# Binding the histidine site of a bacterial 4-oxalocrotonate tautomerase

A histidine stands on a short helix near the C-terminus of bacterial 4-oxalocrotonate tautomerase, the target of a 90-residue minibinder. Beside it runs a loop of acidic and polar residues that leads into another helix.

Target sequence: MPHIVVHLSGQPDAALTRKTVDTVAELTQSVLGKQLPVIAVTVQYIAADAWFIGGQSLAALGKSAFHLDISITDETNTKAEKARYLREVHAAMARLRPDLHEVSYIHVIDARGAAYGYGGKTQEYRHQQAGV

Starting binder: VEEFFANLSPEYRRAVVEIGRRVKEEHPGDIYAFRRAFFAAIKELFSRQDDPEARAAKAILDAIRGPDDDDFILVLRGLSRTFFGKYYLN

In silico complex, binder last:
């Protein structure tokens, strides 16, 4: 059920977009145990002179950065899994972009089942309809 | 934890499924109430039995501090892998 939004610093780059999507989808599967067919990823680029850390632009710092928001149904992943996801995603992004700024954020958003879903149905609805 | 509950014997699978159905009927449309009631009910199930499988399940469940403990997520996910609804895998 993960909905993932990735912001990458710099100019649009189709190869980097592909690598980022593949990496994030793989880690979402391997670390969080989510099923690939329902993993949705969007990627947007923000110019390096419009992205600021500590009051300085990434252009001035000579750094890249990312921001990743992942929404998951609450109570479906443990704290340990979330911590591992933060570590492994950050490490993978640093390999893709060696000039990555350490202040690149990952936000794991635990979404209440009554307020989150896809296909016009809440996760609470899907829980009630699932067999035992 | 997760692997243990994914591989429950057929008799315990049936018992757990029946508990899940009953608890859903008692708490329709409320996944958090389901989770709390289900935790209590499966603890009682395995406490009333004295075979090695039930003792192992009881030991795991007794180590879980409550239905909101992360370790209960592992129980629910294990059950969802083989015979429980796929909710906890998505």
């Amino acid at each position: 059920m993960p909905h993932i939004v990735v912001h990458l610093s710099g100019q649009p780059d189709a190869a980097l977009t592909r690598k980022t999507v593949d990496t994030v989808a793989e880690l979402t599967q391997s670390v969080l145990g989510k099923q690939l067919p329902v993993i949705a990823v969007t990627v947007q680029y923000i110019a390096a002179d419009a992205w600021f850390i500590g009051g300085q632009s990434l252009a001035a710092l000579g750094k890249s950065a990312f921001h990743l928001d992942i929404s998951i149904t609450d109570e479906t992943n443990t704290k340990a899994e979330k911590a591992r996801y933060l570590r492994e995603v950050h490490a993978a992004m640093a390999r893709l972009r060696p000039d990555l700024h350490e202040v690149s954020y990952i936000h794991v958003i635990d979404a209440r089942g009554a307020a989150y879903g896809y296909g016009g149905k809440t996760q609470e609805y899907r829980h009630q309809q699932a067999g035992v | 934890v997760e692997e243990f509950f994914a591989n429950l014997s057929p008799e315990y699978r049936r018992a757990v499924v029946e508990i899940g159905r009953r608890v859903k009927e008692e708490h329709p449309g409320d996944i958090y109430a389901f989770r709390r009631a289900f935790f209590a009910a499966i603890k009682e199930l395995f406490s009333r039995q004295d075979d090695p499988e039930a003792r192992a399940a009881k030991a795991i469940l007794d180590a879980i501090r409550g239905p909101d403990d992360d370790d209960f997520i592992l129980v629910l996910r294990g059950l969802s892998r083989t015979f429980f609804g796929k909710y906890y895998l998505n």

All structures here are computed, and each shift in binding reflects how a prediction rates that variant's interface, with nothing measured.

In the starting design, the binder's Lys24, Ile31, Phe34, Tyr87 and Tyr88 gather around that histidine, the target's His127. The binder's third and fifth helices meet the target's stretch from Asp74 to Glu81. Each candidate is made from the best design so far and compared with it.

## The binder's fifth helix and tail

With L76Q, in the binder's fifth helix, the modelled interface improves. Neither leucine nor glutamine makes steady contact with the target, so the effect is presumably indirect. Elsewhere, the binder's Ile31 gains a backbone hydrogen bond to the target's Glu124 and Pro67 settles against the target's Glu75, while other contacts lapse. Gln76 is carried forward.

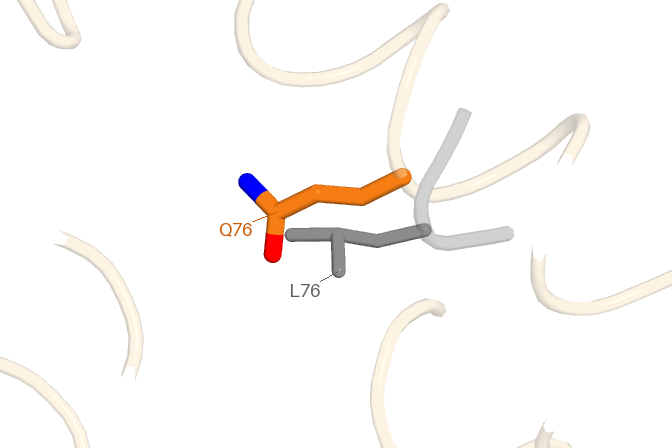
L76Q, with the old side chain in gray and the new one in orange; target residues, blue in these close-ups, are too distant to appear. Only one of the repeated predictions is pictured each time, with dashes for its possible hydrogen bonds; only those that persist from model to model count as bonds in the text.

Y87F, in the binder's C-terminal loop, leaves predicted binding about the same. Tyrosine lies against the target's His127 and Ala130, whereas phenylalanine rests on Val132 and hydrogen-bonds to His127 through its own backbone. The hydroxyl seems dispensable, but with nothing gained, Tyr87 stays.

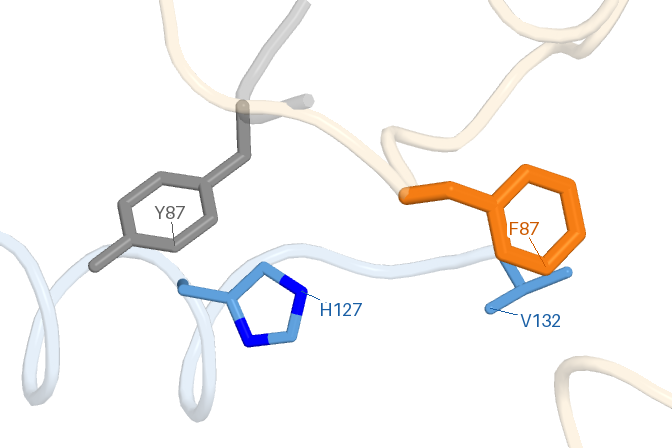
Y87F near the target's His127 and Val132, with the old binder laid onto the new pose.

R77M, back in the fifth helix, is predicted to diminish binding sharply. Arginine forms a salt bridge with the target's Glu81 and a hydrogen bond to the backbone of Thr76. Methionine has neither the charge nor the donor groups for these bonds, which probably explains why no reliable binding arrangement emerges. Arg77 is kept.

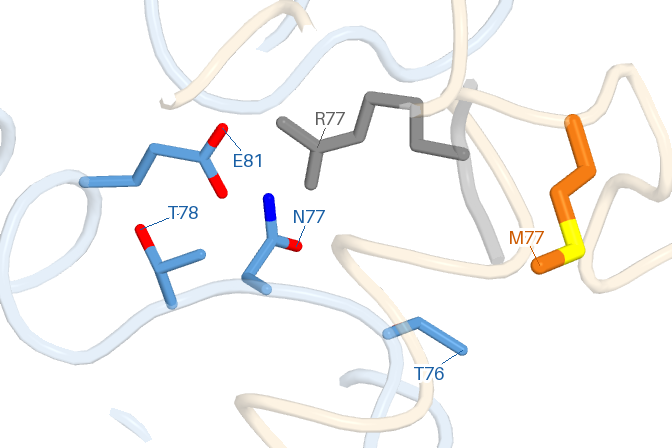
R77M laid onto the earlier design's pose, beside the target's Thr76, Asn77, Thr78 and Glu81.

For Y88L, another change in the binder's tail, the modelled interface is essentially unchanged. At this stage tyrosine only grazes the target's Thr76, and leucine only grazes Glu75. With so little contact to lose, the ring appears to matter little here. The best design so far retains Tyr88.

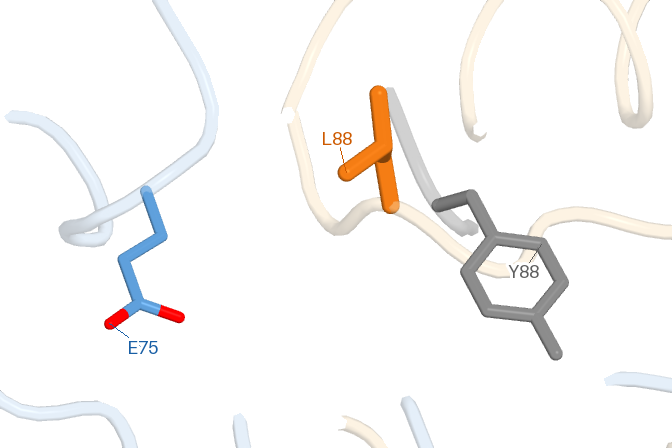
Y88L beside the target's Glu75.

## The third helix at the target's His127

F34Y, in the binder's third helix, is expected to give a stronger binder. Both rings lie against the target's His127, and the added hydroxyl finds no evident partner. The binder's Tyr32 and Phe83 gain packing on the target's Asp74 and Val132 respectively, while Pro67 and Ile73 lose contacts. A small adjustment of the whole fit may be responsible. Tyr34 joins the best design so far.

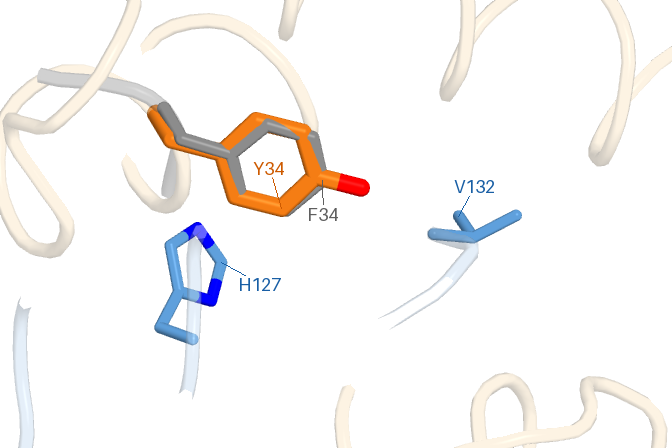
F34Y with the target's His127 and Val132.

## The target's Thr78 to Ala80

D70S, in the binder's fifth helix, makes a poorer predicted binder. Aspartate nestles against the target's Thr78 and Lys79 and hydrogen-bonds to the backbone of Lys79 and Ala80. These two residues begin a helix, where exposed amide groups and a partial positive charge suit a carboxylate. Serine, shorter and neutral, keeps only the Thr78 contact, and the change is dropped.

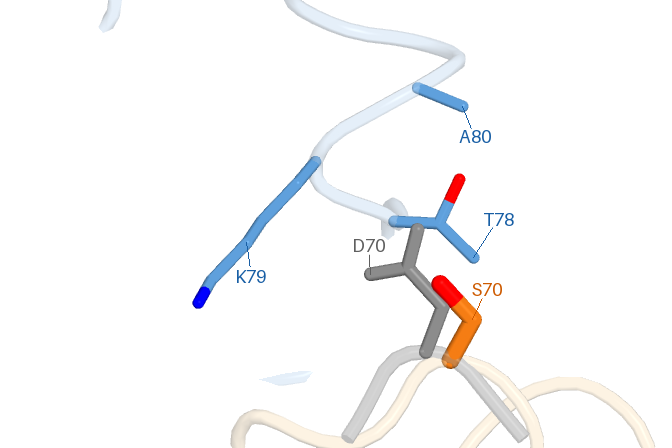
D70S facing the target's Thr78, Lys79 and Ala80.

With D70N, predicted binding is much weaker. Asparagine nearly matches aspartate in shape and keeps the Thr78 contact and the hydrogen bond to the target's Lys79, but loses the bond to Ala80. Together with serine, it suggests that the site wants a charged group able to accept both bonds. The contacts do not explain why asparagine fares worse than serine. Asp70 stays.

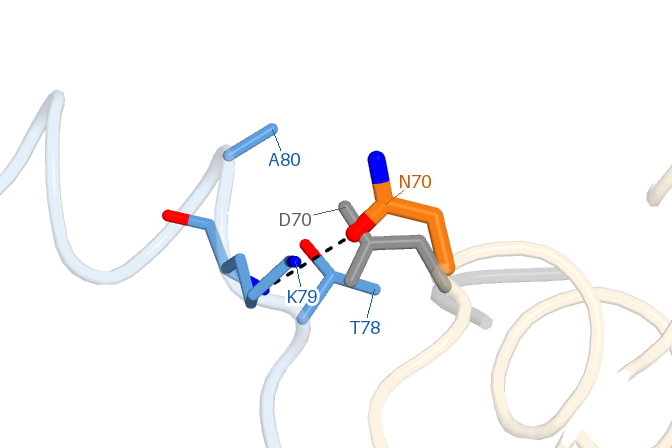
D70N facing the target's Thr78, Lys79 and Ala80.

## The target's acidic loop and its surroundings

The modelled interface deteriorates with R36H, in the binder's third helix. In the best design so far, Arg36 forms a salt bridge with the target's Glu75, whereas histidine holds no steady contact. Being shorter and mostly uncharged, it is probably a poor partner for that carboxylate, and the arginine remains.

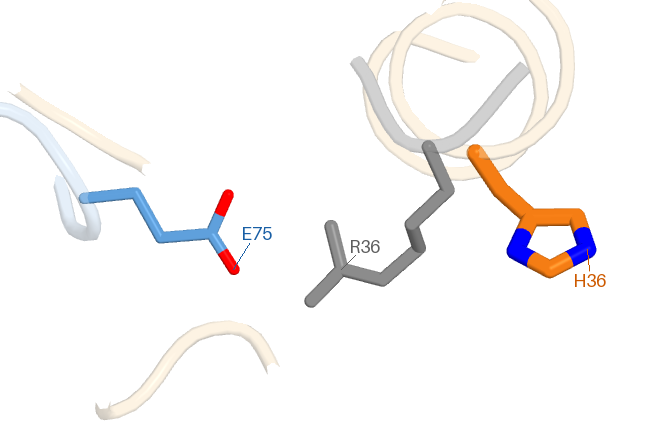
R36H and the target's Glu75.

I31R, earlier in the same helix, is expected to produce a weaker binder. Like isoleucine, arginine sits against the target's Glu124 and His127 and bonds to Glu124 through its backbone. It even adds a hydrogen bond to the backbone of Asp74. However, the binder's Arg35 loses its packing on the target's Glu75, and Lys24 its packing on Val132. Another positive charge so near Arg35 may cost more than the new bond returns. Ile31 is retained.

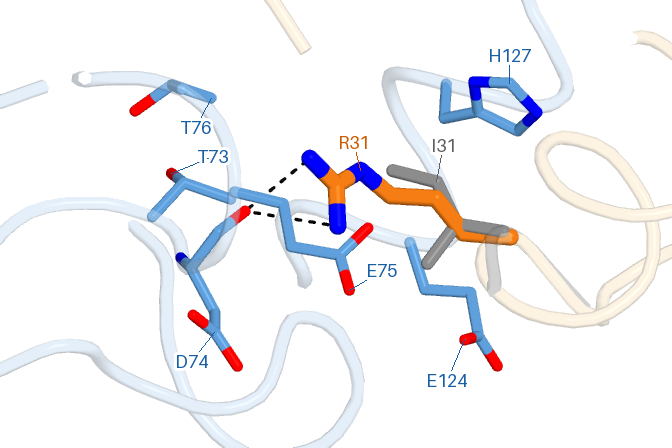
I31R among the target's Thr73, Asp74, Glu75, Thr76, Glu124 and His127.

The candidate L89Q, in the binder's tail, is a poorer predicted binder. Leucine brushes the target's Thr76 and His127, while glutamine brushes Gly33 and Lys34. Such faint contacts explain little, though a nonpolar side chain may help position the tail. Leu89 stays.

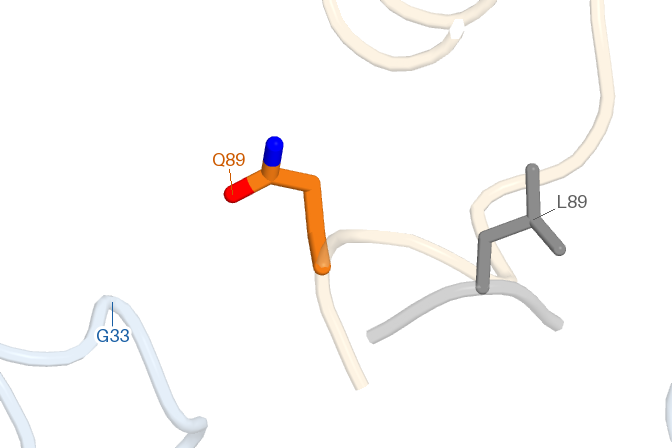
L89Q near the target's Gly33, with the old binder laid onto the new pose.

R35L/F83Y, spanning the binder's third and fifth helices, is predicted to diminish binding. Arg35 packs against the target's Glu75, forms a salt bridge with it and hydrogen-bonds to the backbone of Asp74. Leucine keeps only a light touch on Glu75. At binder position 83, either ring rests on the target's Val132. The lost polar bonds are the more visible difference, but the two changes cannot be separated, and neither is kept.

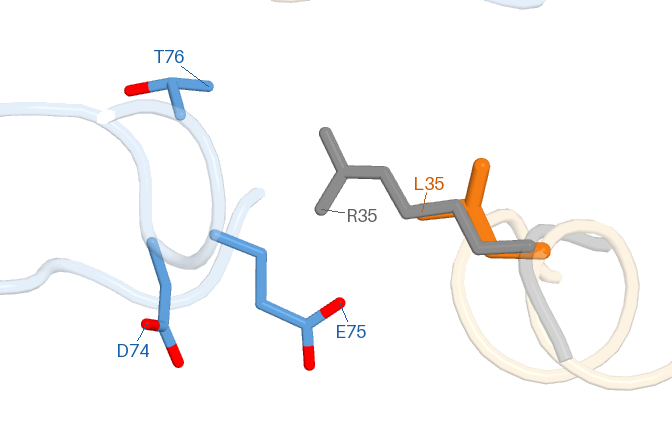
R35L beside the target's Asp74, Glu75 and Thr76.

I31M/R35W, both in the third helix, is predicted to boost binding. Methionine preserves isoleucine's contacts with the target's Glu124 and His127. Tryptophan gives up arginine's bonds to Asp74 and Glu75 and only skims His127. Elsewhere, the binder's Arg21, Lys24 and Ile73 gain contacts with the target's Val132, Gly131 and Thr76, respectively.

The salt bridge from binder position 35 is therefore dispensable in this setting, so its loss alone may not account for the previous candidate. A flexible methionine and a broad ring may fit well together, though neither can be credited alone. Both are carried forward.

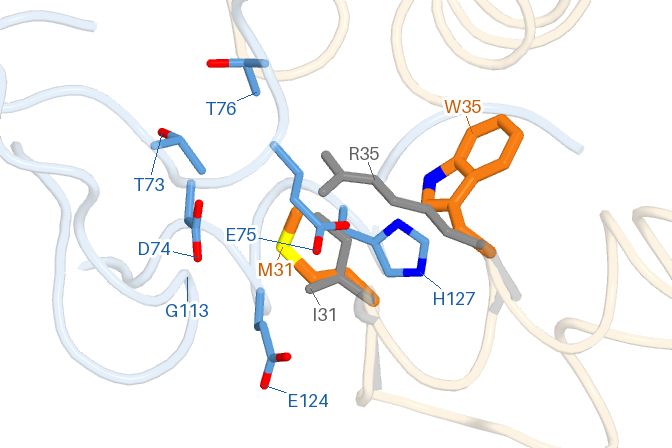
I31M/R35W with the target's Thr73 to Thr76, Gly113, Glu124 and His127.

M31Y/D70H gives a far poorer predicted binder, which the prediction cannot place on the target with confidence. A rigid ring replaces the methionine lying against the target's Glu124 and His127, and histidine replaces the carboxylate bonded to Lys79 and Ala80. The earlier changes at binder position 70 make the lost aspartate a likely cause, but the tyrosine may contribute. Both changes are discarded.

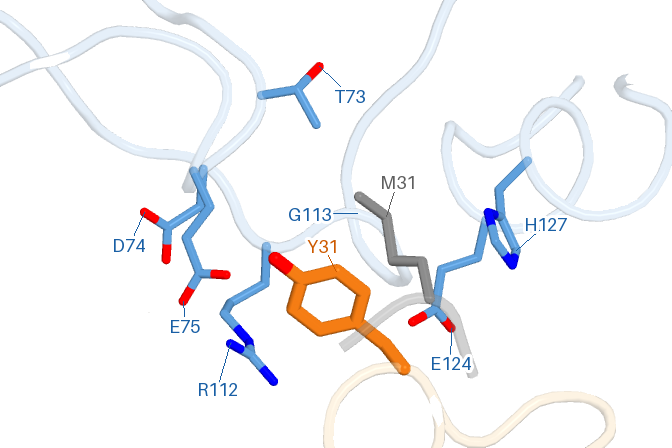
M31Y laid onto the earlier design's pose, among the target's Thr73 to Glu75, Arg112, Gly113, Glu124 and His127.

## Across the interface, from the target's Met1 to Val132

Predicted binding is stronger with Y34F/D51S/N90Q. The restored Phe34 lies against the target's His127, as tyrosine did. Binder position 51, in a loop, has no steady target contact before or after. At the binder's C-terminus, glutamine keeps asparagine's backbone-to-backbone bond with the target's Met1 and its hydrogen bond to Lys34, but loses the bond to Gly33 and the packing on Lys34.

Meanwhile, the binder's Phe84 moves from the target's Val132 onto His127. No single change clearly explains the gain, although the hydroxyl at position 34 is evidently not required. All three enter the best design so far.

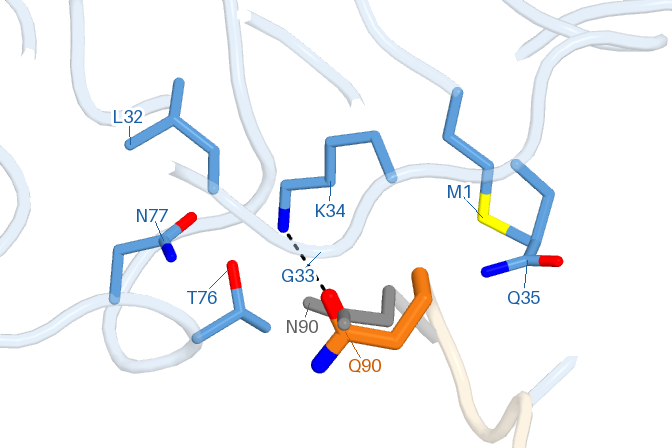
N90Q near the target's Met1, Leu32 to Gln35, Thr76 and Asn77.

With D70L, the modelled interface deteriorates severely, and no dependable pose is found. Leucine branches much as aspartate does, but cannot accept hydrogen bonds from the backbone of the target's Lys79 and Ala80. This fits the view that the spot needs a carboxylate, and Asp70 remains.

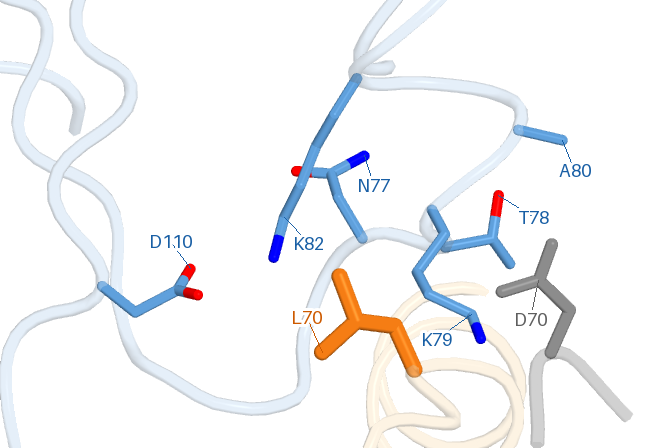
D70L laid onto the earlier design's pose, near the target's Asn77 to Ala80, Lys82 and Asp110.

K24R/M31I/Q76M is expected to be a weaker binder. Lys24, in the binder's second helix, hydrogen-bonds to the backbone of the target's His127, Gln128 and Ala130. Arginine loses the His127 bond while gaining contact with Val132. Ile31 lacks methionine's packing on the target's Glu124, and Met76 loses glutamine's faint touch on Glu75. Lysine's compact ammonium group may suit the clustered carbonyls better, but any of the three changes could be responsible. None is adopted.

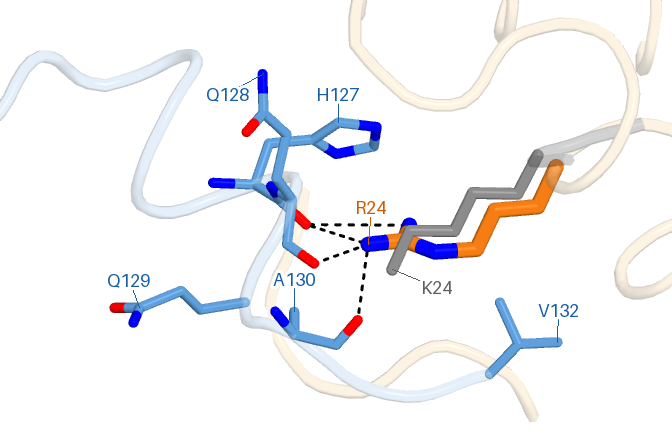
K24R beside the target's His127, Gln128, Gln129, Ala130 and Val132.

For D30E/F83Y/L89P, predicted binding is far weaker, and the binder finds no convincing placement. In the best design so far, the binder's loop residue Asp30 lies at the fringe of the target's Glu124 and Gln128, and Phe83 rests on Val132. The binder's Leu89 now packs against the target's Gln123, Arg126 and His127. Proline could disrupt that packing and constrain the tail, while a longer acid at position 30 could approach the like-charged Glu124. These causes cannot be disentangled, and the changes are set aside.

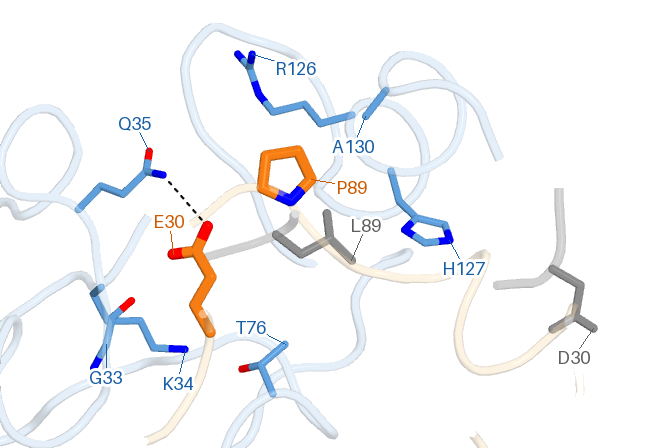
L89P and D30E, with the target's Gly33 to Gln35, Thr76, Arg126, His127 and Ala130.

## The complete interface

The best design overall is the one produced by Y34F/D51S/N90Q. It differs from the start by I31M/R35W/D51S/L76Q/N90Q, is a far better predicted binder, and has a confidently modelled interface.

Final binder: VEEFFANLSPEYRRAVVEIGRRVKEEHPGDMYAFWRAFFAAIKELFSRQDSPEARAAKAILDAIRGPDDDDFILVQRGLSRTFFGKYYLQ

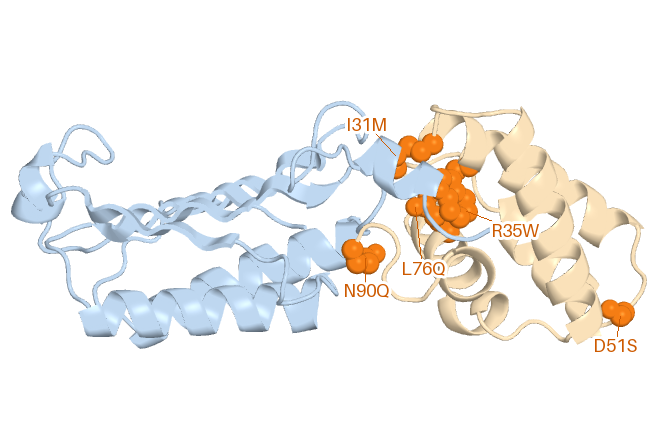
The final complex, with the target in pale blue, the binder in pale orange and side chains that differ from the start as orange spheres.

The predictions favor a binder with three charged anchors. Asp70 meets the backbone of the target's Lys79 and Ala80, Arg77 pairs with the target's Glu81, and Arg36 pairs with the target's Glu75. Each has direct support from changes made singly.

Around the target's His127, they favor nonpolar and aromatic side chains: the binder's Met31, Phe34, Phe84, Tyr88 and Leu89. Either phenylalanine or tyrosine serves at positions 34 and 87, and leucine was tolerated at 88 in an earlier setting. Gln76 helps without steady contact, while Trp35 is supported only together with Met31. The binder's Lys24 bonds to the target's backbone near His127, and Tyr32 covers the target's Asp74, Glu75 and Arg112, though neither was tested alone.

Above all, the predictions argue against replacing the charged anchors, even with a close mimic such as asparagine for Asp70. They also disfavor arginine at binder position 31 and glutamine at 89, and give reason for caution with proline in the tail.